Biochemist: The target is an (S)-ureidoglycine aminohydrolase cupin domain-containing protein from Streptomyces.

Target sequence: MGQVHFLVQKEGGLMGGLWRTDPQIGAEIPYNVTGSDTFHVLQGEAELETPDGQKIDLIAGGIYSFPDGFSATWRTRSPFVKFFVIA

Starting minibinder sequence: MKVDKKILKAIYKFLKKEFGEEDAKDFADAVKEEFGLDDDFDFDEEDEDGEAEKYFAKVMKKALKKQ

A model of the two together, with the target as the first chain:
């Protein structure tokens, strides 16, 4: 799985943090979004695969945003770090 | 692995503005450990054109539109 190294939360629900993982400890995990999840990949690569087989590459430098109810399998390809915002 | 230090400074300034200096310093400590940055790395250094603020206004606009 992954680790949240830093977490902040504002009254009214805005949350941001740093999340890290790698293939040895969290290679394949479920990814289910409640509300929203927006993140900037700071290091590494991963992919999302939807239940119908669509694949989305997540690469360093990219900004990605997923809506409430989004569901996929998260597969980590390398040591991975993101800064995320949840609203 | 290389990390874009301008992005780290941008996130720091965003956190300082939105959550306060104490939370921004906690972020700075976390990324120093994560990426092996020098203890004297200056997160408050001004960028050239306010690119950091523009970047995080864009990110925040995306995140907040879902509310």
């Amino acid at each position: 799985m992954g680790q949240v190294h830093f977490l902040v939360q504002k009254e009214g629900g805005l949350m941001g943090g740093l999340w890290r993982t790698d293939p040895q400890i969290g290679a394949e995990i479920p990814y289910n979004v409640t509300g929203s999840d927006t993140f900037h990949v700071l290091q590494g690569e991963a992919e999302l695969e939807t239940p119908d087989g669509q694949k989305i590459d997540l690469i360093a430098g990219g900004i990605y945003s997923f809506p409430d109810g989004f569901s996929a399998t998260w597969r980590t390809r390398s040591p991975f770090v993101k800064f995320f915002v949840i609203a | 692995m290389k990390v874009d230090k301008k992005i780290l400074k941008a996130i720091y300034k965003f956190l300082k503005k939105e959550f306060g200096e104490e939370d921004a310093k906690d972020f700075a400590d976390a990324v120093k450990e994560e990426f092996g940055l020098d203890d004297d790395f200056d997160f408050d250094e001004e960028d050239e054109d306010g690119e950091a603020e523009k970047y995080f206004a864009k990110v925040m606009k995306k995140a907040l539109k879902k509310q």

Structural biologist: The structures and binding effects here are all computed, and it would take experiments to confirm them.

Biochemist: The first step changes the binder from F to V at position 27, K to T at 66 and Q to W at 67. What happens?

Structural biologist: It is predicted to be strongly deleterious, so the starting design remains the baseline. Originally, F27 in helix 2 lies against target F6 and L18, while the binder's K66 and Q67 meet target S36 and A87. The variant cannot be placed reliably. Valine may be too short to replace the ring, though any of the mutations could contribute.

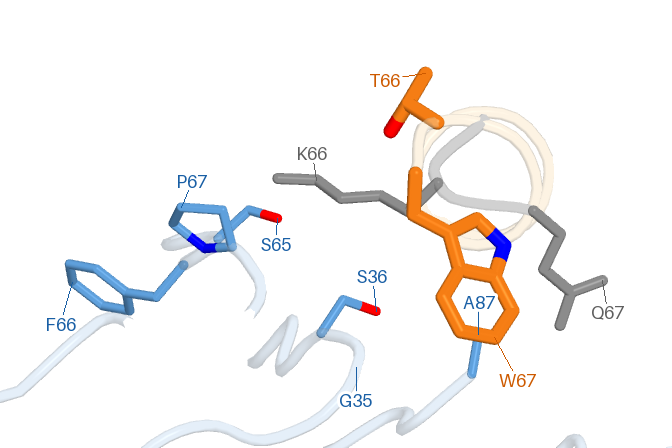
Q to W at 67 and K to T at 66, overlaid on the earlier pose near target S36 and A87, with old side chains gray, new ones orange and target residues blue. Throughout, dashed lines are the polar contacts of just the one model drawn; the description keeps to bonds found in a majority of the models.

Biochemist: What about M to L at position 1, V to W at 3 and I to V at 11?

Structural biologist: The predicted effect is strongly negative. In the baseline, M1 rests on target Q43, V3 grazes target L42, and I11 meets target F83. No dependable binding arrangement emerges afterward. Tryptophan might crowd the N-terminal loop, but that is a guess.

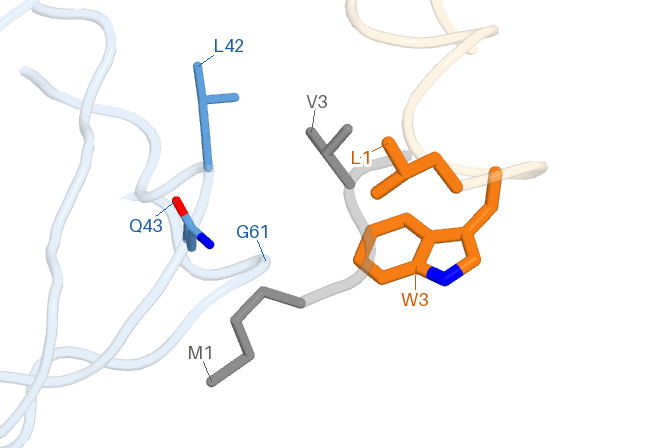
V to W at 3 and M to L at 1, overlaid on the earlier pose near target L42 and Q43.

Biochemist: And M to S at position 1 with L to V at 15?

Structural biologist: That is predicted to be beneficial, and it becomes the baseline. Serine only brushes target Q43, while valine in helix 1 keeps leucine's contacts with target F6 and F83. The binder's F27 now reaches target F83 too. Smaller side chains may let the hydrophobic face settle differently, but neither mutation can be credited alone.

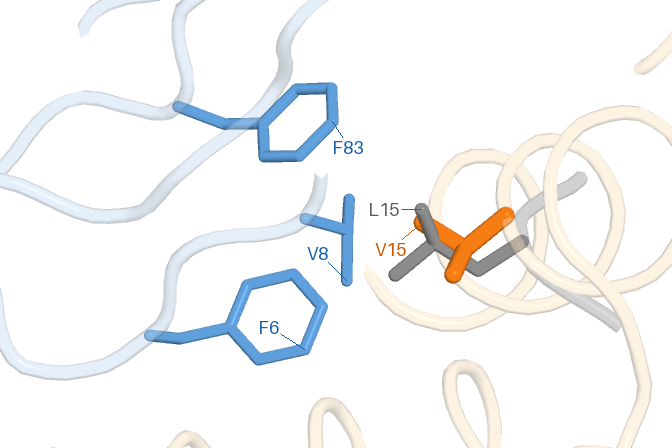
L to V at 15, beside target F6, V8 and F83.

Biochemist: How does F to M at position 19 fare with K to D at 62?

Structural biologist: By the model, the design is much less likely to bind. The binder's F19 spans target V8, Q9, K10 and L14, whereas methionine retains only L14. Aspartate gives up lysine's contact with target S65, and the salt bridge from binder E18 to target K10 disappears. A broad ring probably covers this patch better than a flexible chain.

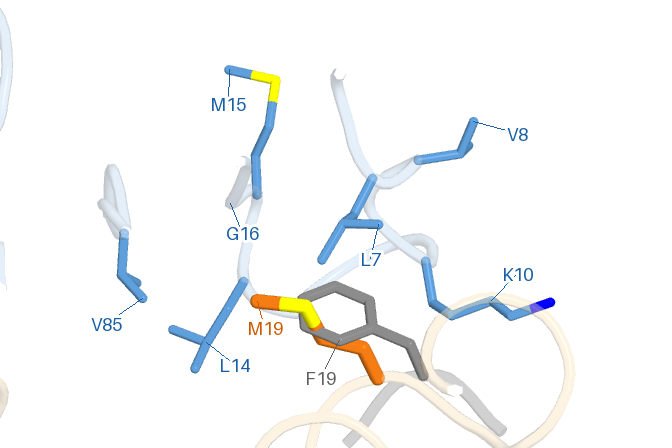
F to M at 19, near target V8, K10 and L14.

Biochemist: Suppose we take F to Y at position 14 and F to R at 27?

Structural biologist: The predicted effect is very negative, and the binder's placement becomes uncertain. Its F14 normally touches target F83 and V85, and its F27 sits among target F6, L18 and F83. Burying arginine's charge among those nonpolar groups is likely to be costly.

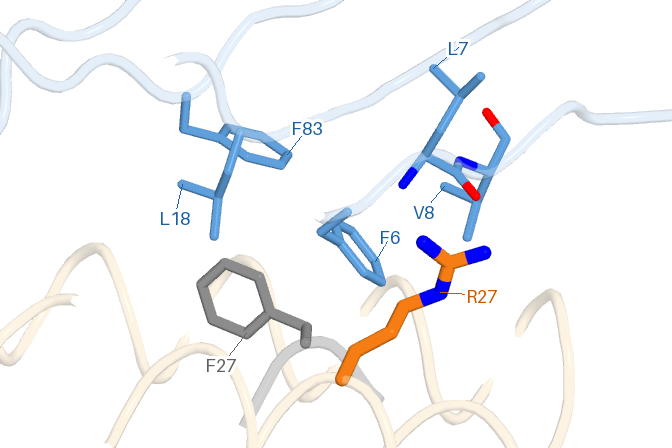
F to R at 27, overlaid on the earlier pose near target F6, L18 and F83.

Biochemist: What of F to L at position 27, A to M at 30 and F to M at 35?

Structural biologist: Those are predicted to be highly deleterious, with no convincing complex. Helix 2 loses the ring at 27 and the one at 35 that covers target L42, Q43 and V81. Methionine also adds bulk where alanine skims target H5, F6 and L18. Hydrophobicity alone seems insufficient without the shape.

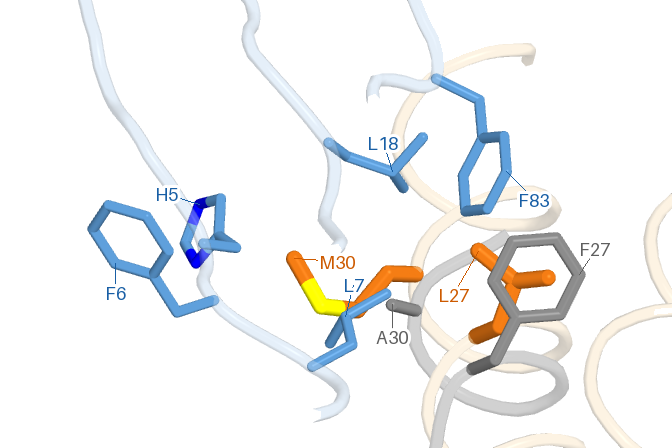
F to L at 27 and A to M at 30, near target H5, F6 and L18.

Biochemist: Then V to I at position 59 and A to V at 63?

Structural biologist: This step is predicted to be neutral and is not carried forward. Either residue at 59 meets target I63. At binder position 63, valine keeps target V85 and adds T38, but the backbone hydrogen bond to target S36 goes. Binder Y55 gains a hydrogen bond to target H40, so gains and losses may cancel.

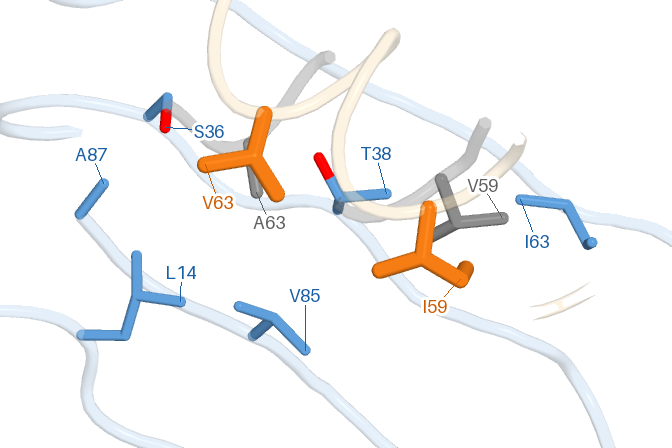
A to V at 63 and V to I at 59, near target T38, I63 and V85.

Biochemist: How about F to W at position 14, F to N at 19 and F to Y at 35?

Structural biologist: The model makes binding far less likely and finds no trustworthy placement. These rings ordinarily cover the patches around target F83, L14 and V81, respectively. Asparagine removes nonpolar surface, while tryptophan and tyrosine need extra room, but their effects cannot be separated.

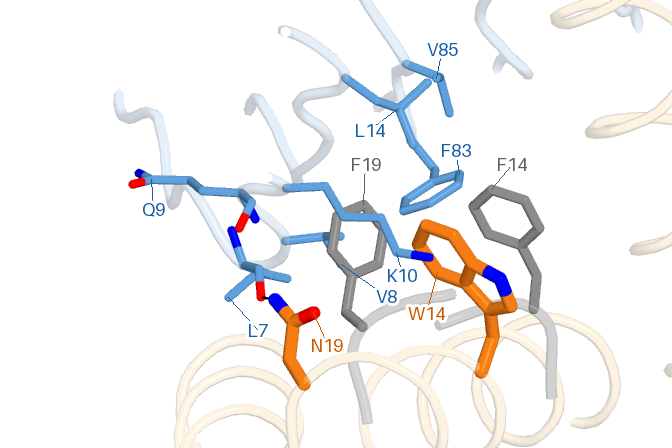
F to N at 19 and F to W at 14, near target V8, L14 and F83.

Biochemist: What comes of S to M at position 1, V to L at 15 and D to E at 23?

Structural biologist: The predicted effect is negative. M1 makes a backbone hydrogen bond to target Q43, position 15 still meets target F6 and F83, and 23 still meets target V8. Binder F14 loses target V85, but otherwise the contacts do little to explain the decline.

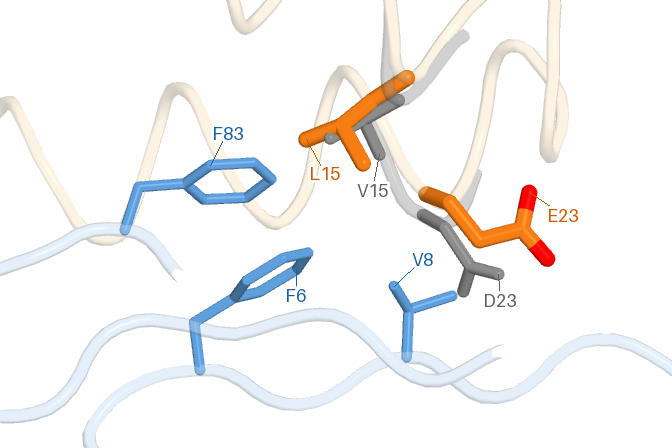
V to L at 15 and D to E at 23, beside target F6, V8 and F83.

Biochemist: And F to D at position 27 with F to L at 35?

Structural biologist: That pair is predicted to be severely deleterious, leaving the complex poorly defined. Aspartate would put a charge in the oily patch of target F6, L18 and F83, and leucine may cover target L42 and V81 less fully than the ring does.

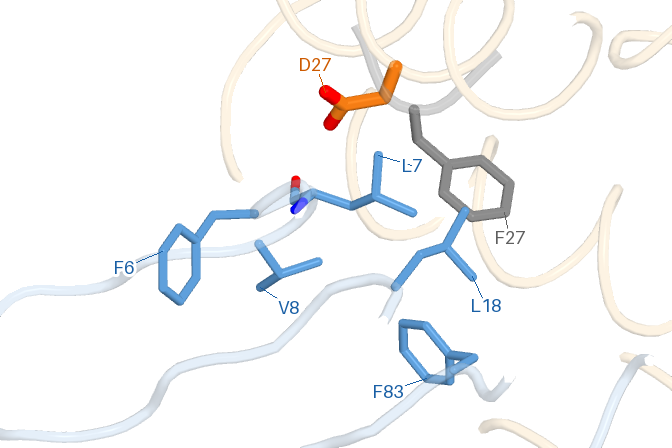
F to D at 27, near target F6, L18 and F83.

Biochemist: What happens with I to L at position 7, V to L at 15 and E to A at 45?

Structural biologist: Binding is much less likely, by the model. Position 7 keeps target H40 and adds L42, position 15 keeps its partners, and 45 makes no lasting contact either way. However, binder F14 leaves target F83 and V85, and binder A63 loses its backbone bond to target S36. The damage may therefore be indirect.

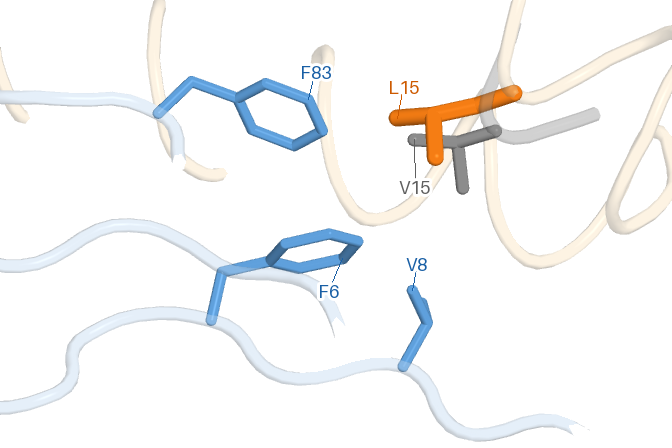
V to L at 15, beside target F6, V8 and F83.

Biochemist: And F to L at position 19 plus F to I at 27?

Structural biologist: A large negative effect is predicted, with no settled position for the binder. Both replacements are hydrophobic, but branched chains may not reproduce the flat surfaces that F19 offers target V8 and L14, and F27 offers target L18 and F83.

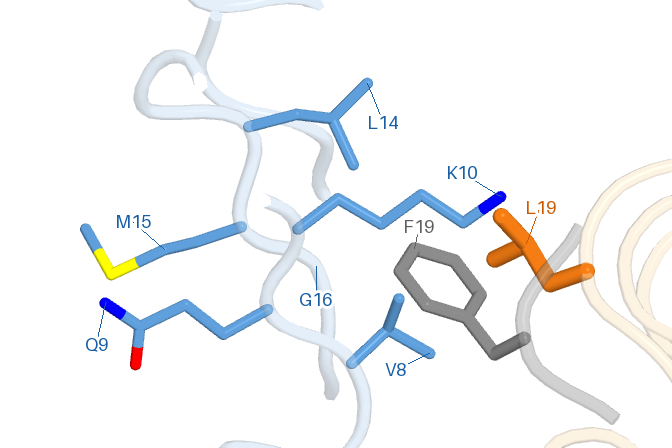
F to L at 19, near target V8, K10 and L14.

Biochemist: What about I to S at position 7, I to V at 11 and A to V at 63?

Structural biologist: The predicted effect is positive, and all three enter the baseline. Serine stays against target H40 and adds a hydrogen bond that isoleucine's side chain cannot make. V11 keeps target F83 and trades L42 for H40. V63 loses the backbone bond to target S36 and makes only glancing contacts. The binder shifts, its D4 forming a backbone-to-backbone hydrogen bond with target L42. Smaller helix 1 residues may allow that approach to the strand, although valine at 11 also appears in an earlier deleterious combination.

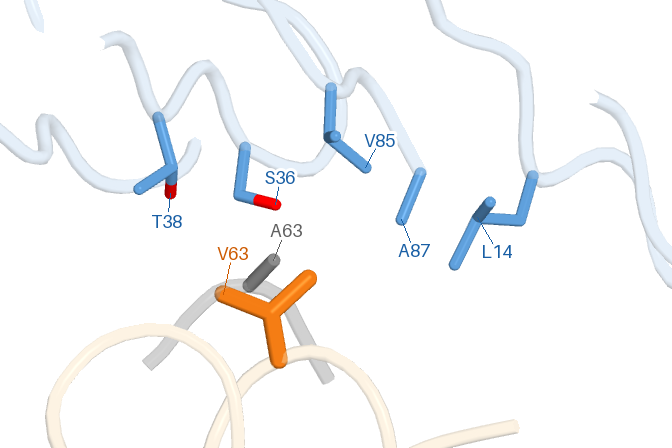
A to V at 63, near target S36, T38 and V85.

Biochemist: How do S to Y at position 7, M to F at 60 and Q to R at 67 fare?

Structural biologist: Together they are predicted to be strongly deleterious. Tyrosine touches target H40 and G61 but loses serine's hydrogen bond, and binder D4 loses its bond to target L42. F60 spreads beyond target T38 and V85 to F39, H40, I63 and F83, while position 67 moves from target L14 to A87. Wider packing apparently fails to make up for the losses.

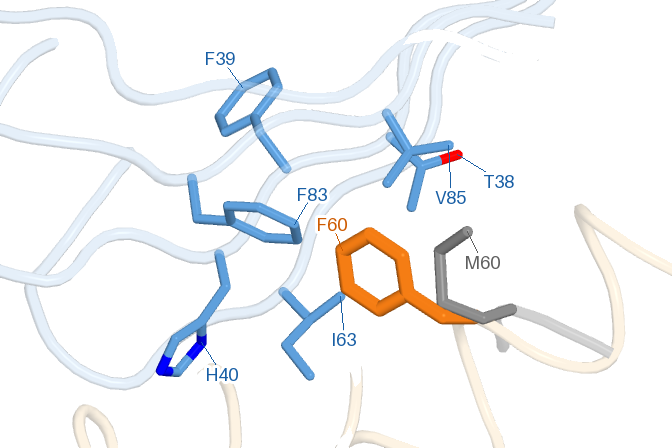
M to F at 60, near target T38, H40, F83 and V85.

Biochemist: Then V to L at position 11 and Q to L at 67?

Structural biologist: By the model, that variant is far less likely to bind. Position 67 stays on target L14. Leucine at 11 keeps target F83 but swaps H40 for L42, and binder D4 and F27 both lose target L42. The longer side chain may push the neighboring loop off the strand.

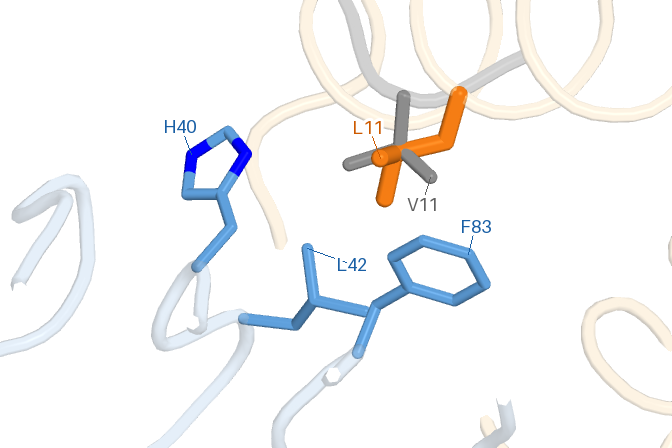
V to L at 11, beside target H40, L42 and F83.

Biochemist: What of K to P at position 2 with V to L at 15?

Structural biologist: This is predicted to be beneficial and becomes the baseline. Lysine grazes target L42 and Q43, and proline only Q43, but it may stiffen the loop, where binder V3 now rests on target L42. Leucine keeps target F83 and reaches V8. The same mutation at 15 appears in deleterious steps before the binder shifts, so its value may depend on the pose or its companions.

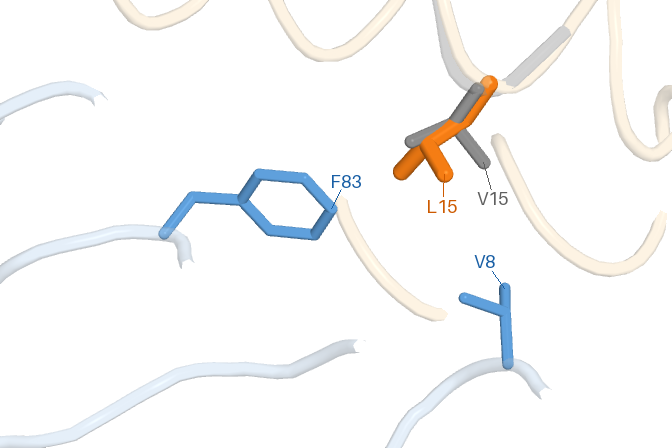
V to L at 15, beside target V8 and F83.

Biochemist: And S to D at position 7, A to T at 30 and A to I at 52?

Structural biologist: The predicted effect is negative. Aspartate preserves the hydrogen bond to target H40, threonine adds one to target H5, and I52 only skims target H40 and I63. Yet binder D4 loses its backbone bond to target L42 and its contacts with target A60 and G61, which may outweigh the gain.

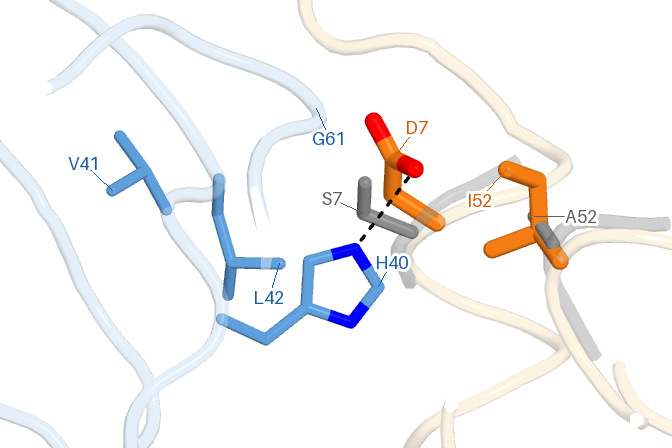
S to D at 7 and A to I at 52, near target H40, L42 and G61.

Biochemist: How about S to M at position 7 and F to M at 27?

Structural biologist: That is predicted to be highly deleterious, and no reliable complex results. Methionine lacks the hydroxyl that bonds to target H40, and at 27 it probably cannot match the ring's fit among target L7, L18, L42 and F83.

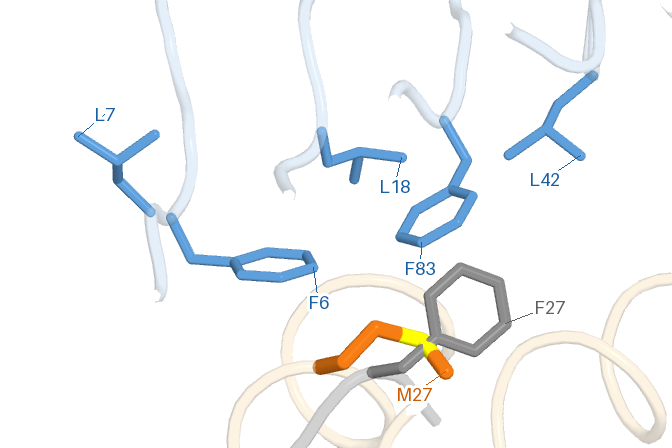
F to M at 27, near target L7, L18, L42 and F83.

Biochemist: Which design is best overall?

Structural biologist: The baseline carrying S1, P2, S7, V11 and V63, with the original L15 restored. By the model, it is far more likely to bind than the start, and its interface is predicted with confidence.

Its sequence is: SPVDKKSLKAVYKFLKKEFGEEDAKDFADAVKEEFGLDDDFDFDEEDEDGEAEKYFAKVMKKVLKKQ

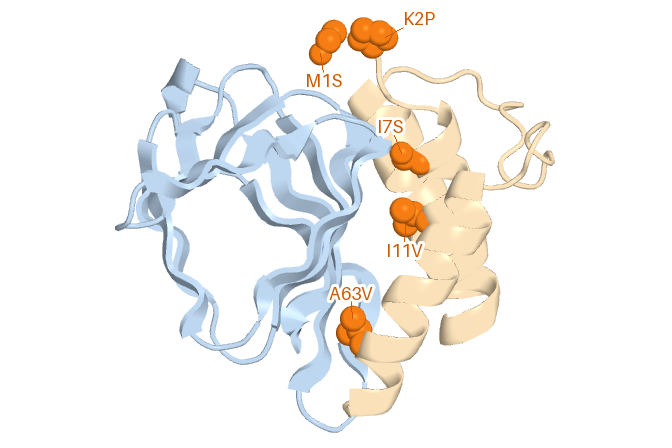
The whole final complex, with the target pale blue, the binder pale orange and side chains that differ from the start as orange spheres.

Biochemist: So what does this target want from a binder?

Structural biologist: The predictions favor phenylalanines laid over the target's largely hydrophobic strands: binder F14 on target F83, F19 on target V8, K10 and L14, F27 on target L18 and F83, and F35 on target L42 and V81. Every step replacing any of them fares much worse, though none changes one alone. Binder E34 adds a salt bridge to target R20, and nonpolar side chains in helix 3 cover target I63 and V85.

Near target H40, they favor a small hydrogen-bonding residue at binder position 7 and a compact hydrophobic one at 11, with the D4 backbone bonded to target L42. Position 15 suits valine or leucine, depending on context. They disfavor combinations that put charge or a nonaromatic chain at 27, add bulk at 7 or 11, or gain contacts elsewhere at the expense of that backbone bond.